Engineer: What surface does the binder cover?

Analyst: A largely hydrophobic patch of strands, loops and short helical stretches, with several arginines, on a glutaredoxin from Tevenvirinae phages. The binder is an antibody Fv. Every structure and binding effect here is computed from a prediction of the interface, not measured.

Engineer: The target sequence is: MSAKIEIYGIPETAGRCPACYSIRKTLDDENIPYAFYDVIIPNKNEVGFVYDRDRITEAAKRVGSYPSLALRYPIVFLNNQRIRNKSHLLEQLSVLGYNLDEE

The starting design, numbered sequentially along each chain, is: VH: EVQLVESGGGLVQPGGSLRLSCAASGFDVFFNEMHWVRQAPGKGLEWVAYIFRLFLQAYYADSVKGRFTISADTSKNTAYLQMNSLRAEDTAVYYCARAALLRDSGGKLSRAIAYWGQGTLVTVSS VL: DIQMTQSPSSLSASVGDRVTITCRASQSISNSLAWYQQKPGKAPKLLIYSASTLASGVPSRFSGSRSGTDFTLTISSLQPEDFATYYCQQHDGDVWTFGQGTKVEIK

In silico complex, binder last:
Amino acid sequence: MSAKIEIYGIPETAGRCPACYSIRKTLDDENIPYAFYDVIIPNKNEVGFVYDRDRITEAAKRVGSYPSLALRYPIVFLNNQRIRNKSHLLEQLSVLGYNLDEE
Amino acid sequence: EVQLVESGGGLVQPGGSLRLSCAASGFDVFFNEMHWVRQAPGKGLEWVAYIFRLFLQAYYADSVKGRFTISADTSKNTAYLQMNSLRAEDTAVYYCARAALLRDSGGKLSRAIAYWGQGTLVTVSS
Amino acid sequence: DIQMTQSPSSLSASVGDRVTITCRASQSISNSLAWYQQKPGKAPKLLIYSASTLASGVPSRFSGSRSGTDFTLTISSLQPEDFATYYCQQHDGDVWTFGQGTKVEIK
């Protein structure tokens, strides 16, 4: 069974997002691959950071809040299904046949 | 040019309410951390609250929690501080401020306050 | 809340002197500390962020350092325009706090 996990979130270098860290740690510990899309990125040619408006807009459209870009991160999808939180992610992975204790 | 203009200060009785406004120009309030910082006459700086609409965040100092509400109207590019149940110790100049997206020498984000308004005076007195 | 204890509360110094102001956090805040300068009747100005990084346009005579929970602002050669009150401020996490301030008077 294959799972496509996509996470829009805040990288550790740009601040704390406990939920972002918690999901990534669990997936890393279980060796489950995922894509992580940074919504805050280093400024290309200057000191500082900028927001990745393309990623933020993409997340907003996928959750249906666009044109509002206000979101509480992380935003998680499993096989294009919106996931509410880490518990919901783990439930859906179990439904797909993942054994989260013996991966 | 980045500008922050506070308004709405004045004299109010203890227990009263007042709403401060911070009209911003030169940047979008939605994409920025907006802060309120106050300074009682002859005293030091005290952080009050911040709002960050992009990430649905609002936080308060313990001294004002439950009495003050920070908000923003992004269509007017304006942040607000609703102050209820005012006390004499709330007397201060209230500064509106914006945190910058700075990168330190280790490449990490720093959110220090780089932009300040000129302040609006709130006096809580009988 | 994290308390920031700043010392001294005031000092007097001559132009050209080396001035040192200290600030101690009540718990670890990593490098999440900024220094501000405030002149009478004016809004504060950012000098140093992340403990030691100089803000844009700030003269190189200003520097910051950290040792554990102790933070230091140094003015290597005090100038007449440096007469002001200085504040440290922690920005670790979601609740921010300032030190009580240090007033620097030019003799």

What does the first trial, heavy-chain F31L with L109Y, do?

Analyst: It is predicted to diminish binding greatly, so the starting design remains the reference, the best so far. Heavy-chain F31 rests on target Y51 and R53. Heavy-chain L109 lies against target A14 and F49, with a backbone hydrogen bond to T13. The variant has no reliable placement, so neither change can be singled out.

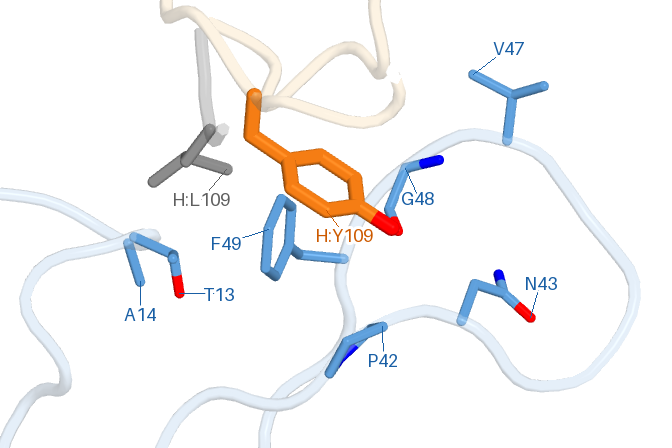
Heavy-chain L109Y overlaid on the earlier pose near target T13, A14 and F49, with the old side chain gray, the new orange and the target blue. Each close-up shows one of several predicted models, with close polar atoms joined by dashes; the text counts only contacts that most of the models share.

Engineer: And heavy-chain F31Y alone?

Analyst: It is predicted to be tolerated, without gain, and the reference stays. Tyrosine meets target Y51 and R53 as phenylalanine does, so the ring probably does the work and the hydroxyl adds little.

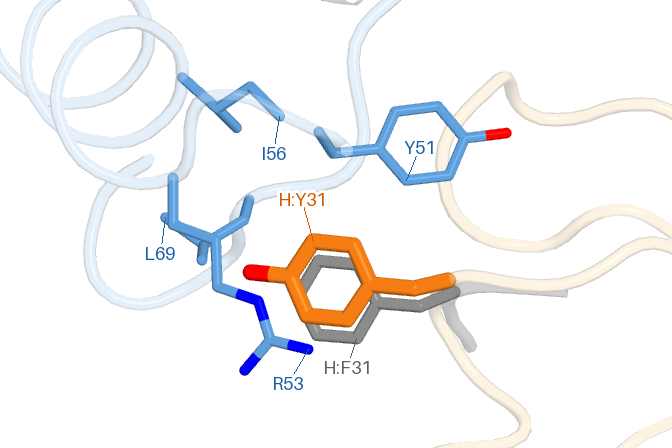
Heavy-chain F31Y beside target Y51 and R53.

Engineer: What about light-chain Y49F?

Analyst: Predicted binding is essentially unchanged, and the tyrosine stays. Neither side chain at this framework position touches the target consistently.

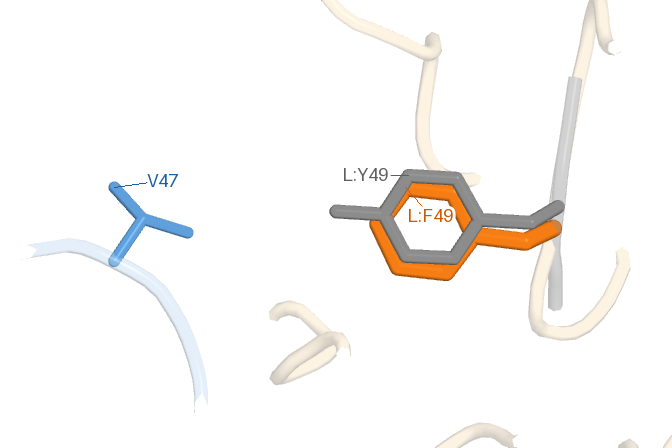
Light-chain Y49F with target V47.

Engineer: How does heavy-chain F30L with L54Y fare?

Analyst: The pair is strongly disfavored by the calculation. In the reference, heavy-chain F30 covers target L69 and A70, while heavy-chain L54 sits against target Y51 and I56 and bonds backbone to backbone with L71. Tyrosine might crowd that site, or leucine cover less than the ring, but the variant's pose is too uncertain to tell.

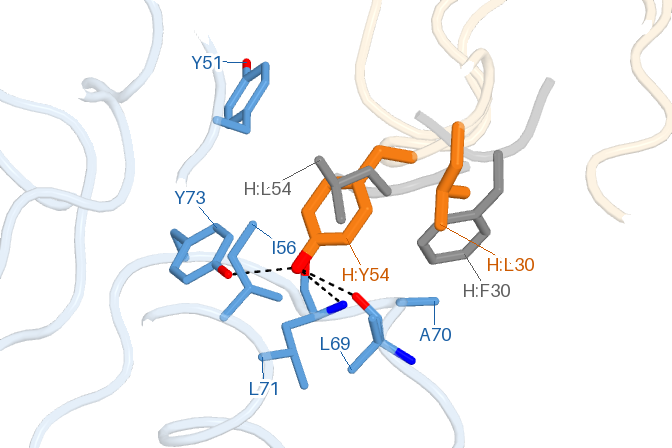
Heavy-chain F30L and L54Y near target Y51, I56, L69 and A70.

Engineer: And heavy-chain L101F with R103L?

Analyst: This trial is predicted to weaken binding and is set aside. In CDR-H3, heavy-chain L101 pairs its backbone with target F49 and touches F49 and Y51. Heavy-chain R103 lies along target P42, G48 and F49, hydrogen bonding to the backbone of N43, E46 and G48. Leucine cannot make those side-chain bonds, but without a dependable pose the cause stays open.

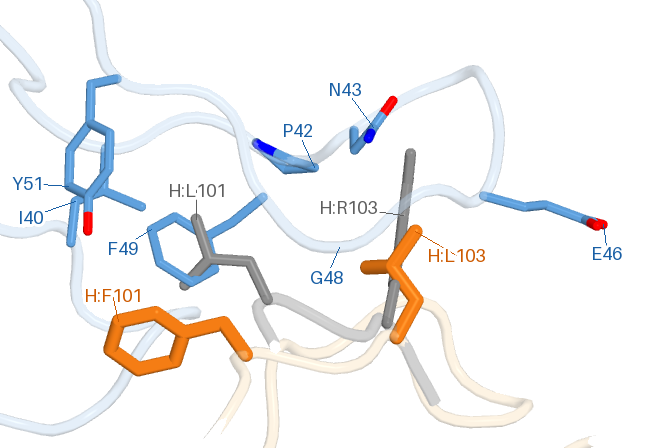
Heavy-chain L101F and R103L near target P42, G48, F49 and Y51.

Engineer: What happens with heavy-chain F55P and L109F?

Analyst: They are predicted to be very damaging. Heavy-chain F55 nestles among target I10, V39, I40, Y51 and Y73. Proline would offer less surface and could distort CDR-H2, while phenylalanine at heavy-chain 109 adds bulk near target A14. Both are guesses, since no convincing complex emerges.

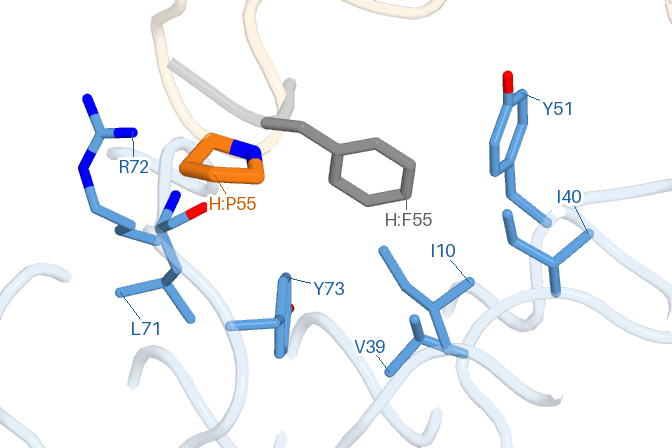
Heavy-chain F55P overlaid on the earlier pose near target I10, I40, Y51 and Y73.

Engineer: What about heavy-chain D28E with L56I?

Analyst: The pair is predicted to boost binding and becomes the reference. Heavy-chain D28 has no lasting contact, whereas the longer glutamate reaches target R53 and forms a salt bridge. Heavy-chain I56 keeps leucine's contacts with target A70, L71 and R72, including the backbone hydrogen bond to R72. The salt bridge is a plausible cause, though it is not isolated.

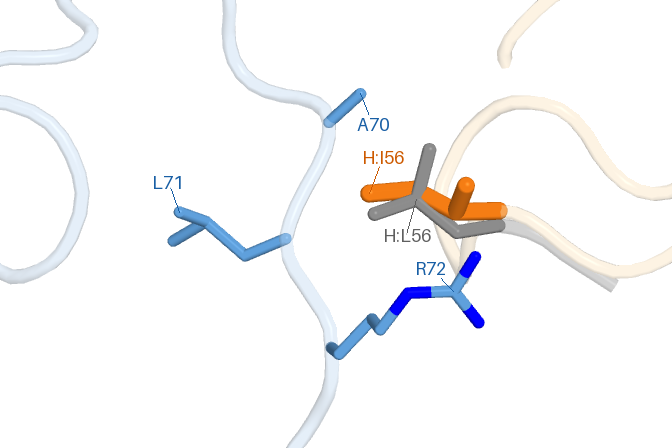
Heavy-chain L56I against target A70, L71 and R72.

Engineer: And heavy-chain R103M?

Analyst: This change is favored by the calculation and carried forward. Methionine lies against target P42, G48 and F49 as arginine does, and heavy-chain L101 gains contact with target V50. A long, flexible, uncharged chain seems to suit this nonpolar surface, so arginine's hydrogen bonds in the starting design appear dispensable.

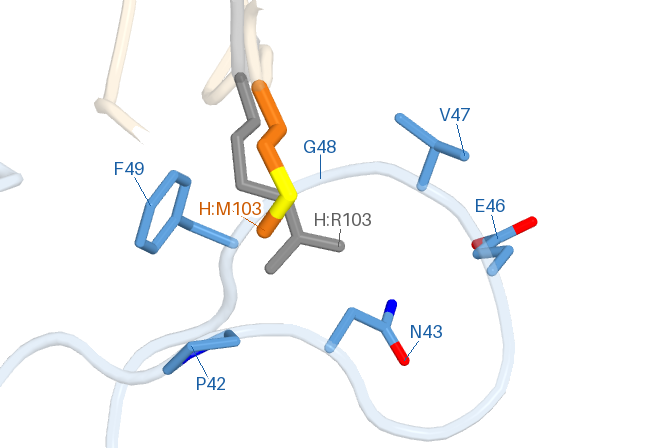
Heavy-chain R103M beside target P42, G48 and F49.

Engineer: How about heavy-chain R53Y with L109N?

Analyst: Binding is predicted to weaken, and the reference holds. Heavy-chain 53 only grazes target A70 either way. Heavy-chain N109 keeps leucine's contacts and adds a hydrogen bond to the backbone of target A14, so the contacts do not explain the loss. Burying a polar amide beside target F49 may cost more than the bond returns.

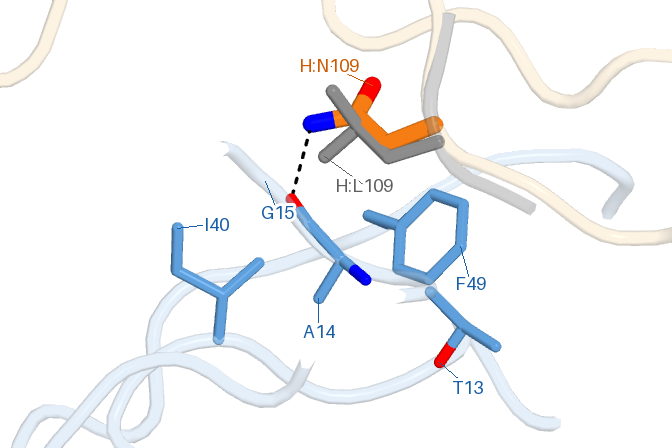
Heavy-chain L109N near target T13, A14 and F49.

Engineer: And heavy-chain L102F with K108S?

Analyst: The calculation disfavors them. Heavy-chain L102 brushes target G48 and F49, while phenylalanine settles on V47. Serine at heavy-chain 108 gives up most of lysine's contact with target T13. Heavy-chain F55, L101 and M103 lose contact with target I40, V50 and G48 respectively, suggesting a looser fit overall.

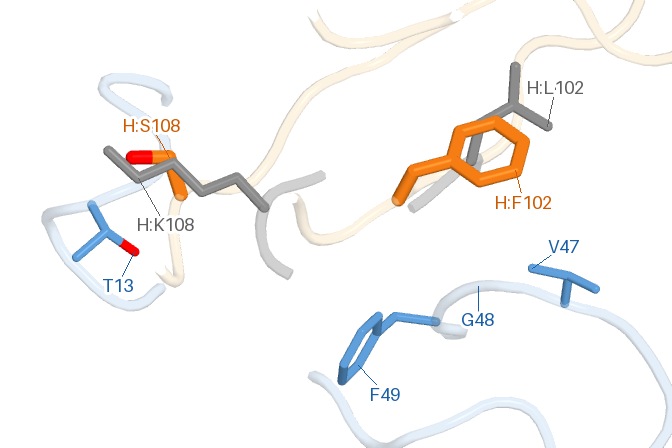
Heavy-chain L102F and K108S near target T13, V47 and F49.

Engineer: What does heavy-chain F55L with Q57E do?

Analyst: It is predicted to be advantageous, and both changes join the reference. Heavy-chain L55 keeps target I10, Y51 and Y73, trading V39 and I40 for R16. At heavy-chain 57, glutamine's hydrogen bond to target R16 becomes a salt bridge. Charge pairing beside a retained hydrophobic anchor may explain the gain, though the two contributions cannot be separated.

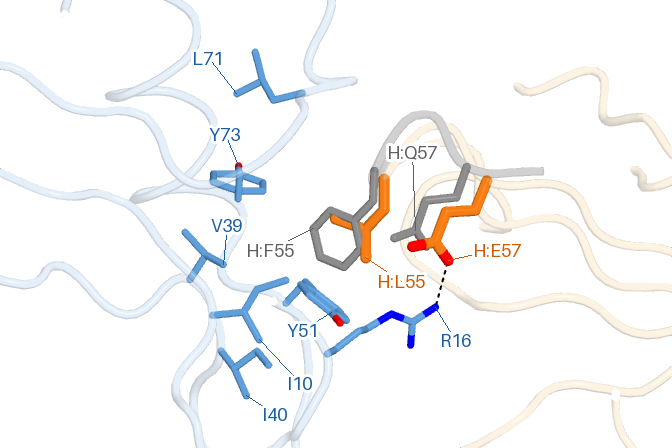
Heavy-chain F55L and Q57E near target I10, R16, Y51 and Y73.

Engineer: And heavy-chain E57D?

Analyst: It is predicted to diminish binding, so glutamate stays. Aspartate still forms the salt bridge with target R16, but heavy-chain F31 loses contact with target L69. The shorter acid may need the binder to shift to reach its partner. Charge alone does not seem sufficient.

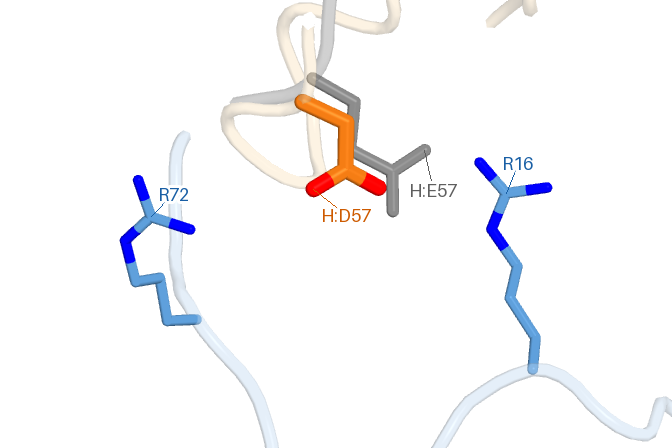
Heavy-chain E57D with target R16 and R72.

Engineer: What about heavy-chain E33Q with R53P?

Analyst: The trial is predicted to weaken binding sharply. Heavy-chain E33 also forms a salt bridge with target R16. Glutamine loses it, and heavy-chain F52 and L55 lose their contact with that arginine too. Proline at heavy-chain 53 still only skims target A70 but could strain the loop, so the lost charge may not be the whole cause.

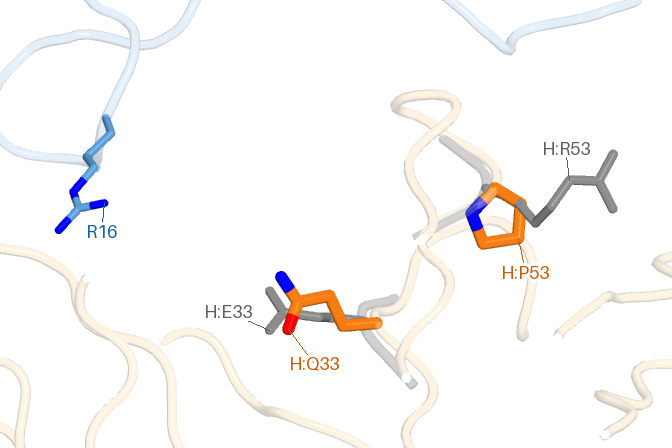
Heavy-chain E33Q and R53P with target R16.

Engineer: And heavy-chain L101I?

Analyst: The predicted effect is neutral, and leucine stays. Isoleucine keeps the backbone bond and side-chain contact with target F49, while touching Y51 in place of I40. The site appears to accept either hydrophobic shape.

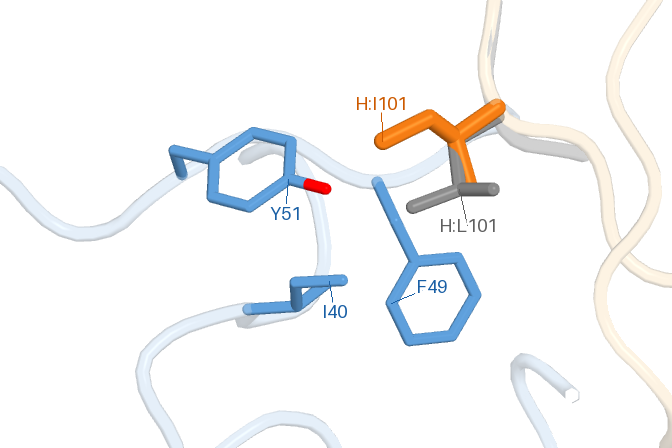
Heavy-chain L101I near target I40, F49 and Y51.

Engineer: How does heavy-chain I56G with E57Q fare?

Analyst: It is predicted to be damaging and is dropped. Glycine abandons target A70, L71 and R72, and glutamine reduces the salt bridge with R16 to a hydrogen bond. Heavy-chain L54 also loses its backbone bond to target L71, perhaps because glycine loosens the loop. Either change could contribute.

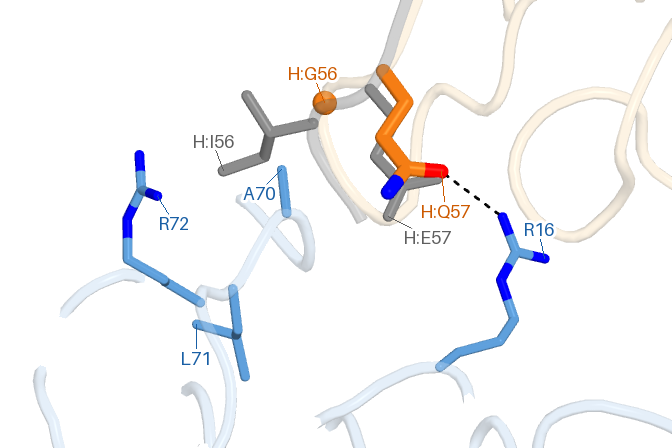
Heavy-chain I56G and E57Q near target R16, A70, L71 and R72.

Engineer: And heavy-chain L101F with light-chain S56R?

Analyst: Together they are predicted to strengthen binding, giving a new reference. Heavy-chain F101 keeps the backbone bond to target F49 and lies against F49 and Y51 instead of I40 and F49. Heavy-chain M103 picks up target P42 and G48. Light-chain 56 makes no persistent contact before or after, so aromatic packing is the likelier explanation, though unproven. The earlier loss with L101F may therefore reflect its partner, R103L, or the different background.

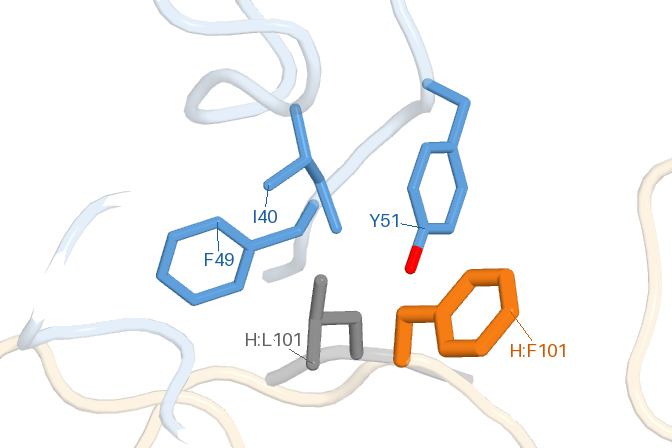
Heavy-chain L101F near target I40, F49 and Y51.

Engineer: Which design is best overall?

Analyst: That one, carrying heavy-chain D28E, F55L, L56I, Q57E, L101F and R103M, plus light-chain S56R. Its interface is confidently modelled, and it is predicted to bind far better than the start.

Its sequence is: VH: EVQLVESGGGLVQPGGSLRLSCAASGFEVFFNEMHWVRQAPGKGLEWVAYIFRLLIEAYYADSVKGRFTISADTSKNTAYLQMNSLRAEDTAVYYCARAAFLMDSGGKLSRAIAYWGQGTLVTVSS VL: DIQMTQSPSSLSASVGDRVTITCRASQSISNSLAWYQQKPGKAPKLLIYSASTLARGVPSRFSGSRSGTDFTLTISSLQPEDFATYYCQQHDGDVWTFGQGTKVEIK

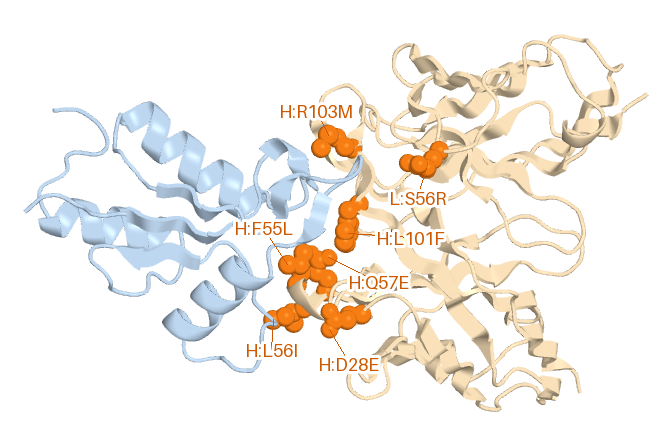
The final complex, with the target pale blue, the binder pale orange and changed side chains as orange spheres.

Engineer: So what does this target want from a binder?

Analyst: The predictions favor a hydrophobic core flanked by acids, all supplied by the heavy chain. Aromatics at heavy-chain 30, 31 and 52 and aliphatics at 54, 55 and 56 cover target I10, Y51, R53 and the L69 to Y73 loop. Around target F49, they favor a hydrophobic residue at heavy-chain 101, methionine at 103 and leucine at 109. Backbone hydrogen bonds to target T13, F49 and L71 accompany this packing. Glutamates suit the arginines: heavy-chain 28 for target R53, and heavy-chain 33 and 57 for target R16.

They argue against shortening heavy-chain E57. More tentatively, because these changes come in pairs, avoid neutralizing the acids around target R16, putting proline or glycine at heavy-chain 53, 55 or 56, or replacing heavy-chain L54 with tyrosine or L109 with an aromatic or polar residue.